The target is HopJ, a bacterial type III effector protein: MQALKDGKADFEDTMAVISENYSFTPCSFRNGSGDLMVSNAVGQNEGSLKIFSFAHLNRLDKELTLQCFGRFYQDVLDTPDAKNHKNIRSFMISGWDGIKFSSRALQLK

The starting binder is a nanobody of 116 residues: QVQLQESGGGLVQPGGSLRLSCAASGDVSRINSVGWYRQSPGKQRELVATIKRDGSTYHVYSVKGRFTISRENAKNAWYLQMNSLKPEDTGVYYCHALLGPDVPSWGQGTQVTVSS

A model of the two together, with the target as the first chain:
Amino acid sequence: MQALKDGKADFEDTMAVISENYSFTPCSFRNGSGDLMVSNAVGQNEGSLKIFSFAHLNRLDKELTLQCFGRFYQDVLDTPDAKNHKNIRSFMISGWDGIKFSSRALQLK
Amino acid sequence: QVQLQESGGGLVQPGGSLRLSCAASGDVSRINSVGWYRQSPGKQRELVATIKRDGSTYHVYSVKGRFTISRENAKNAWYLQMNSLKPEDTGVYYCHALLGPDVPSWGQGTQVTVSS
């Protein structure tokens, strides 16, 4: 957690924190609205699901949530016209207002 | 796409050692990091260790000092050296390649059984 607040964490660091501290139950979720909406079926895009669920439970704001993606967030910033990493790109625009979980994906161990 | 093939699992007595191997094929240049995960009966798949492209490693507390993840760049292969094995280490071990936050590739898994 402290490395995330200092901006020193990478994606794998976030995943390790989540894996050691939470049990995971896949669920679906939506990200964004309109043409930017990403529908994430159960079993799809679990990296984003874990990050958004972790950030939601810990009340992280939009920017700190994006930092949890580590270098993949920077990759998105460096490639504004690319079509990859749709969940990062959509969250940058809509933030938390566009997030809807079907159920709770993470439970504290 | 990237394909992963695990090997090296088996039956071992407590205190014993095994070395798991993960060979990658396909578009291996896209791999950002590799990890080992395990799934014990009745439990969820959990992280064991990761190694990033720059060589830095992370091991979960329960295996730190006993397991070592490593990489052989020339062969596109990664290894998990497992020493001082315990019955609680029993499970199916999966190799995982990270291509993006939502772009994983998984191997089929290899069984490790530590008899008590």

Residues are numbered sequentially along each chain, not by an antibody scheme. Every structure and outcome here reflects a computational prediction of the interface, not a laboratory measurement.

The site on HopJ is mostly helical. It offers an aromatic patch (F11, F69, F72) bordered by R71 and H85, a polar stretch from N45 to S48 with N87 nearby, and an acidic face (D10, E12, D13, E20) that also carries A16. The nanobody's third binding loop, CDR3, meets the aromatic and polar regions, while CDR1, CDR2 and the framework cover the acidic face and its edges. Each mutant is made from, and compared with, the best design so far, called the working design.

## Mutant 1: S33A and Y58G

Combining S33A in CDR1 with Y58G in CDR2 is predicted to be severely damaging. The binder's S33 normally hydrogen-bonds to target E12, while its Y58 bonds to target E20 and rests against A16. With both hydroxyls and the ring gone, the nanobody cannot be placed reliably, and either replacement could be responsible.

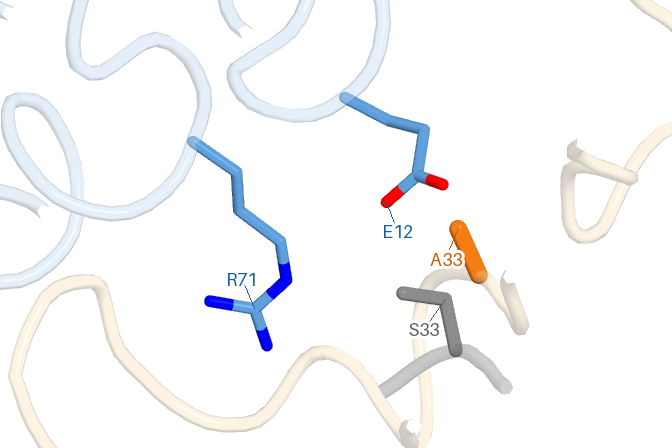
S33A near target E12 and R71, with the old side chain gray, the new one orange and target residues blue. The close-ups each come from a single predicted structure, whose polar contacts are dashed; the description keeps to bonds found in a majority of the models.

## Mutant 2: D102S

D102S, in CDR3, is expected to hurt badly. The aspartate lies against target N45 and hydrogen-bonds to the backbone of G47 and S48 and to the S48 side chain. The serine mutant has no dependable binding arrangement, probably because one short hydroxyl cannot stand in for a charged group that accepts several bonds.

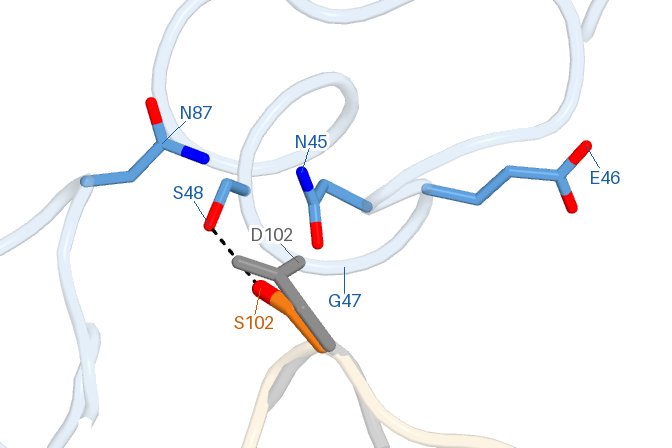
D102S beside target N45, E46, G47, S48 and N87.

## Mutant 3: K52R and P101L

K52R in CDR2 and P101L in CDR3 are together predicted to be deleterious. Arginine keeps lysine's salt bridge to target D13 and adds one to D10. Leucine still meets the aromatic patch and reaches target I88, but loses proline's backbone hydrogen bond with G47. Packing of binder N32 against target R71, and of binder L98 against target E12, also disappears. These losses may outweigh the gains.

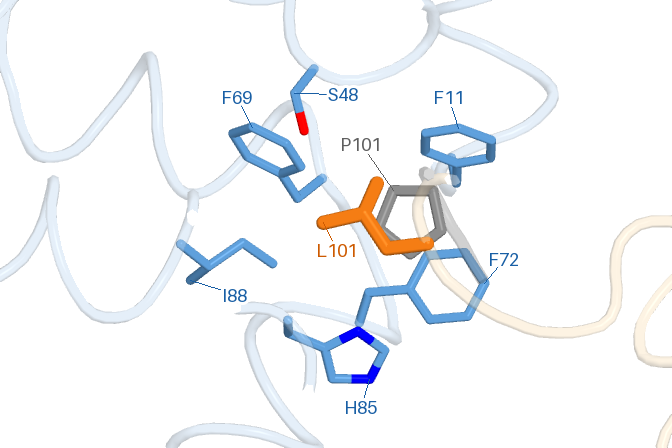
P101L among target F11, F69, F72, H85 and I88.

## Mutant 4: G100T

The CDR3 replacement G100T is predicted to be strongly beneficial. Glycine only grazes target F72 and H85, whereas threonine settles against H85. That packing, and perhaps a stiffer loop, seems to more than repay a lost hydrogen bond between binder N32 and target R71. This mutant becomes the working design.

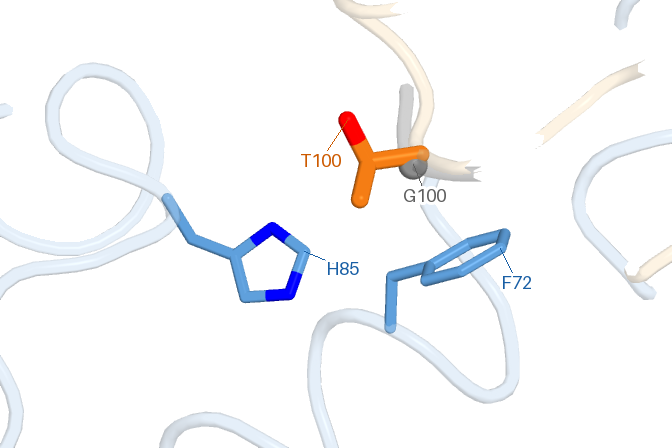
G100T next to target F72 and H85.

## Mutant 5: P101F

P101F is predicted to be highly damaging. Proline fits against target F11, F69 and F72 while its backbone bonds to G47, but phenylalanine yields no trustworthy complex. Although an aromatic patch might seem to invite another ring, this position probably needs proline's compact shape and constrained backbone.

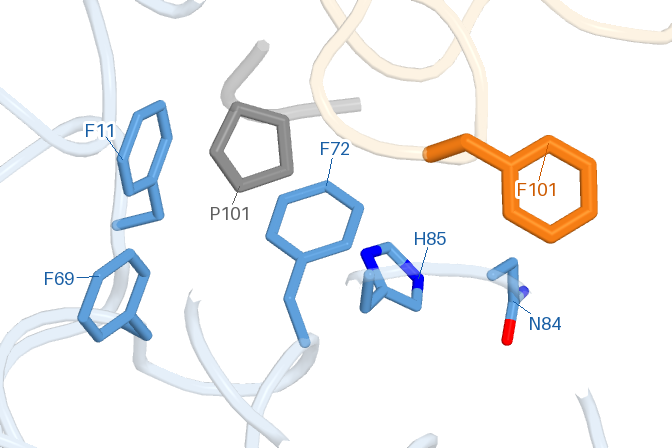
P101F overlaid on the earlier design's pose, near target F11, F69, F72 and H85.

## Mutant 6: S29F and V103R

S29F in CDR1, paired with V103R in CDR3, is predicted to be neutral. Neither position holds a lasting contact with HopJ before or after, which fits the outcome. The backbone of binder N32 gains a hydrogen bond to target R71 without evident benefit, and the working design is unchanged.

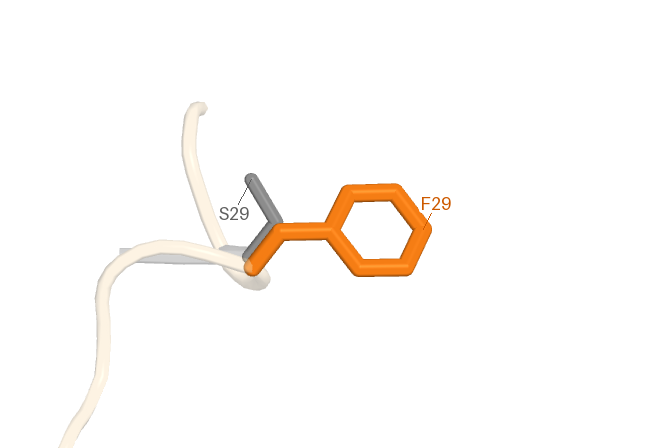
S29F, with no target residue close enough to draw.

## Mutant 7: S33A and D102Y

Together, S33A and D102Y are expected to hurt greatly. Alanine removes the hydroxyl that bonds to target E12. Tyrosine puts a bulky ring in place of the aspartate, which in the working design bonds to target N87 as well as G47 and S48. No convincing complex emerges, plausibly because two polar attachments are disturbed at once.

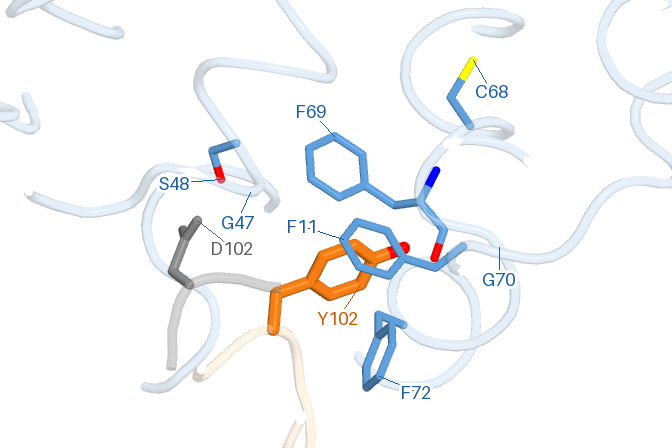
D102Y overlaid on the earlier design's pose, near target F11, G47, S48, F69 and F72.

## Mutant 8: T100D and D102S

The CDR3 pair T100D and D102S is predicted to be strongly deleterious. It replaces both the threonine against target H85 and the aspartate in the polar stretch, leaving the nanobody's position uncertain. D102S alone is already very costly in mutant 2, and a carboxylate two residues earlier does not rescue it.

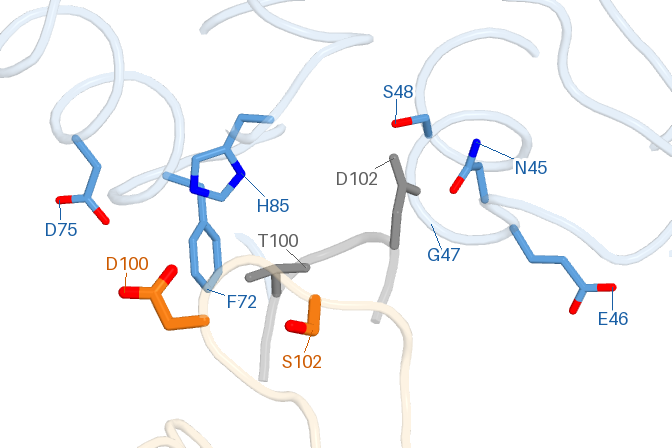
T100D and D102S overlaid on the earlier design's pose, near target N45, G47, S48, F72 and H85.

## Mutant 9: S33D

On its own, S33D is predicted to be very damaging. Serine both touches and hydrogen-bonds to target E12, while the aspartate mutant has no reliable placement. The likely reason is that a hydrogen-bond donor gives way to a negative charge facing another negative charge.

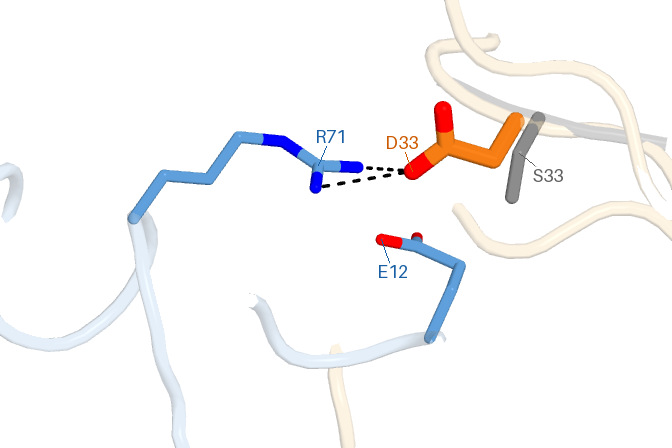
S33D near target E12 and R71.

## Mutant 10: T100K and D102F

T100K with D102F is expected to hurt severely. Lysine swaps the compact side chain at target H85 for a long, charged one, and phenylalanine's ring cannot reproduce aspartate's hydrogen bonds. The complex is too uncertain to show new contacts. Losing binder D102 could explain the outcome, so little can be concluded about lysine.

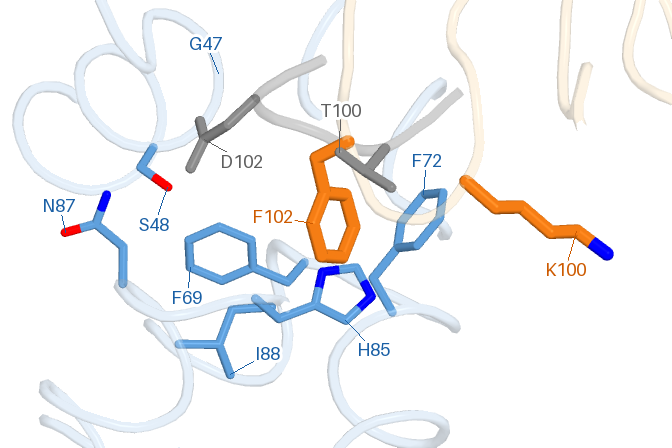
T100K and D102F overlaid on the earlier design's pose, near target G47, S48, F72, H85 and N87.

## Mutant 11: S29F and P104S

S29F, now accompanied by P104S in CDR3, is predicted to be advantageous. Neither position steadily touches HopJ in either version. Elsewhere, binder K52 approaches the similarly charged target R71, binder L98 leaves target E12, and binder D102 loses its bond to target G47. These contacts do not explain the gain. Both replacements enter the working design.

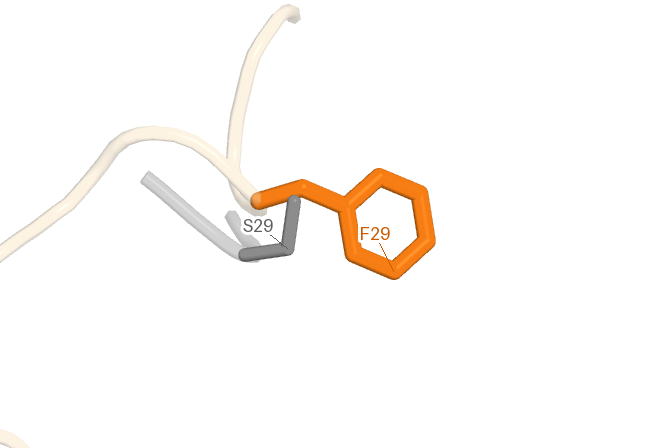
S29F, with no target residue within drawing range.

## Mutant 12: Y58W and L99E

Y58W in CDR2 and L99E in CDR3 are jointly expected to help. Tryptophan keeps tyrosine's contact with target A16 and lies against E20 instead of hydrogen-bonding to it. Binder residue 99 only brushes target F72, whether leucine or glutamate. The broader ring may cover the helix better, but the two effects cannot be separated. Both replacements are carried forward.

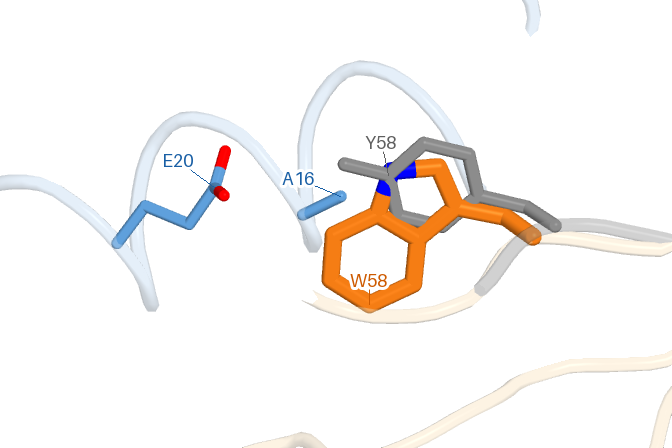
Y58W beside target A16 and E20.

## Mutant 13: T50Y and D102L

Pairing T50Y in CDR2 with D102L is predicted to be highly deleterious. Where threonine hardly reaches target E12, tyrosine presses against it and bonds to D13. Leucine touches target N45 and H85 but forfeits aspartate's bonds to S48 and N87. Backbone bonds from binder N32 to target R71 and from binder P101 to target G47 also vanish. The new contacts apparently cannot offset these losses.

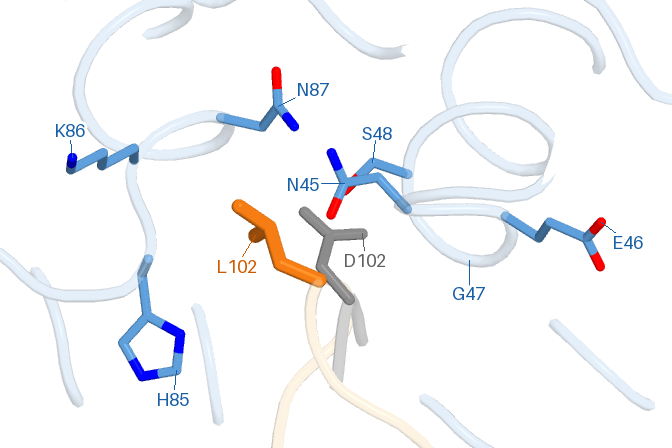
D102L among target N45, G47, S48, H85 and N87.

## Mutant 14: T100I and P101W

The neighboring replacements T100I and P101W are predicted to be severely damaging. The original residues sit against target H85 and the aromatic patch, whereas the mutant finds no credible fit. As with P101F, a large ring replacing proline is a reasonable suspect, though isoleucine may contribute.

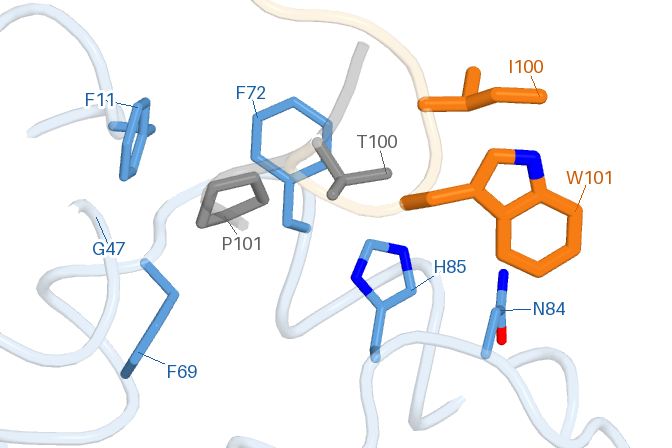
T100I and P101W overlaid on the earlier design's pose, near target F11, G47, F69, F72 and H85.

## Mutant 15: D102N

D102N is expected to hurt a great deal. Asparagine keeps the contact with target N45 and the bond to the S48 side chain, but loses those to the S48 backbone and N87. Because the two residues are nearly the same size, this suggests that the site needs the carboxylate itself, with its charge and two accepting oxygens.

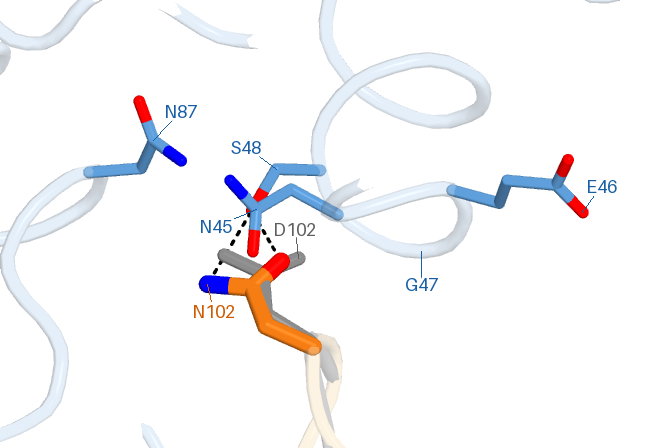
D102N beside target N45, E46, G47, S48 and N87.

## Mutant 16: T50V and T100P

T50V combined with T100P is predicted to be strongly deleterious. Binder T50 only skims target E12, while binder T100 rests on target H85, and without them the binding arrangement is unresolved. A second proline directly before binder P101 might distort CDR3, although valine's part is unknown.

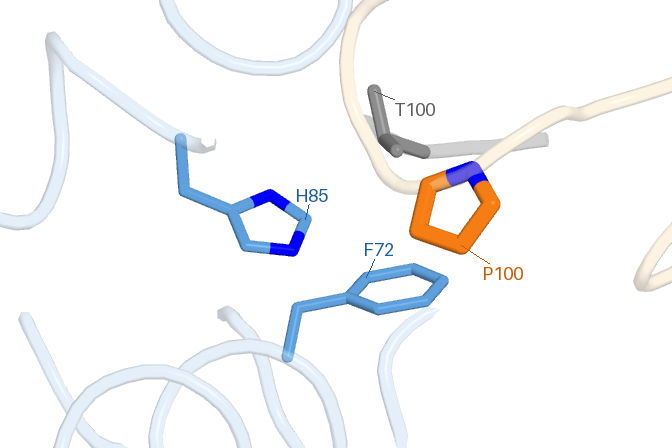
T100P next to target F72 and H85.

## Mutant 17: N32Q and W58Y

N32Q in CDR1, together with the reversion W58Y, is predicted to be tolerated, with no clear gain. Glutamine preserves the contact with target F72 and the bond to R71, which uses the binder's backbone. Tyrosine stays against target A16 and trades packing on E20 for a hydrogen bond. Either ring may therefore serve, which cautions against crediting mutant 12 to tryptophan alone. Neither replacement is kept.

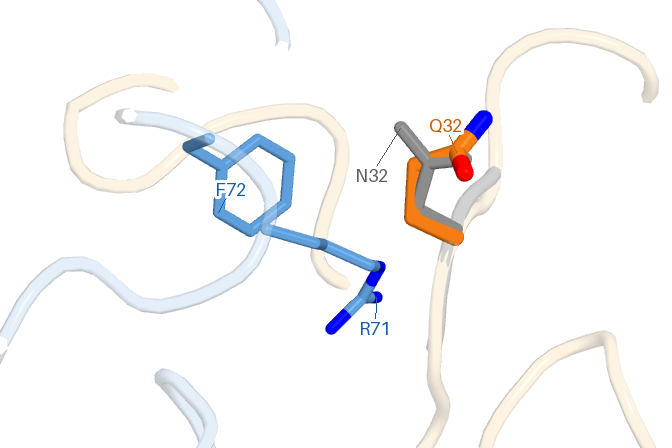
N32Q near target R71 and F72.

## Mutant 18: L98I

In CDR3, L98I is predicted to be neutral. Leucine touches target F11 and F72, while isoleucine reaches only F11. The F72 contact seems dispensable, perhaps because binder N32 and P101 also cover that ring. The working design retains leucine.

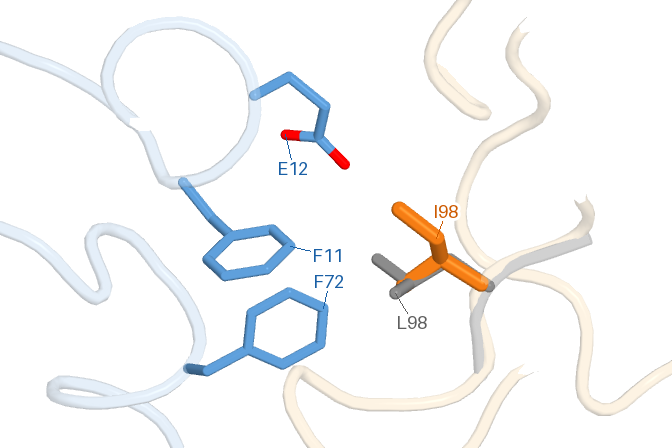
L98I beside target F11, E12 and F72.

## The resulting design

The best design overall is mutant 12: QVQLQESGGGLVQPGGSLRLSCAASGDVFRINSVGWYRQSPGKQRELVATIKRDGSTWHVYSVKGRFTISRENAKNAWYLQMNSLKPEDTGVYYCHALETPDVSSWGQGTQVTVSS

It carries S29F, Y58W, L99E, G100T and P104S. Together these are predicted to be strongly advantageous over the start, and the interface is modelled with confidence.

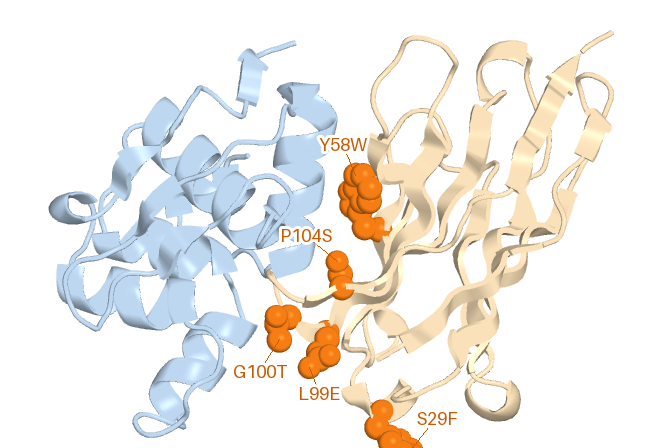
The whole final complex, with HopJ pale blue, the nanobody pale orange and side chains that differ from the start as orange spheres.

## What HopJ wants from a binder

The predictions favor a CDR3 with aspartate at 102 bonding to target S48 and N87, proline at 101 on the aromatic patch, and threonine at 100 against target H85. At binder position 98, either leucine or isoleucine can cover target F11.

On the acidic face, they favor a small hydrogen-bond donor at binder position 33 and appear to accept tyrosine or tryptophan at 58. Binder K52 adds a salt bridge to target D10, and framework residues Q44, L47 and V60 extend the interface, though their importance is untested.

The predictions argue against replacing binder D102, even with asparagine, putting a bulky residue at 101, or placing a negative charge at 33 opposite target E12. Extra contacts are best sought where they leave these three positions undisturbed.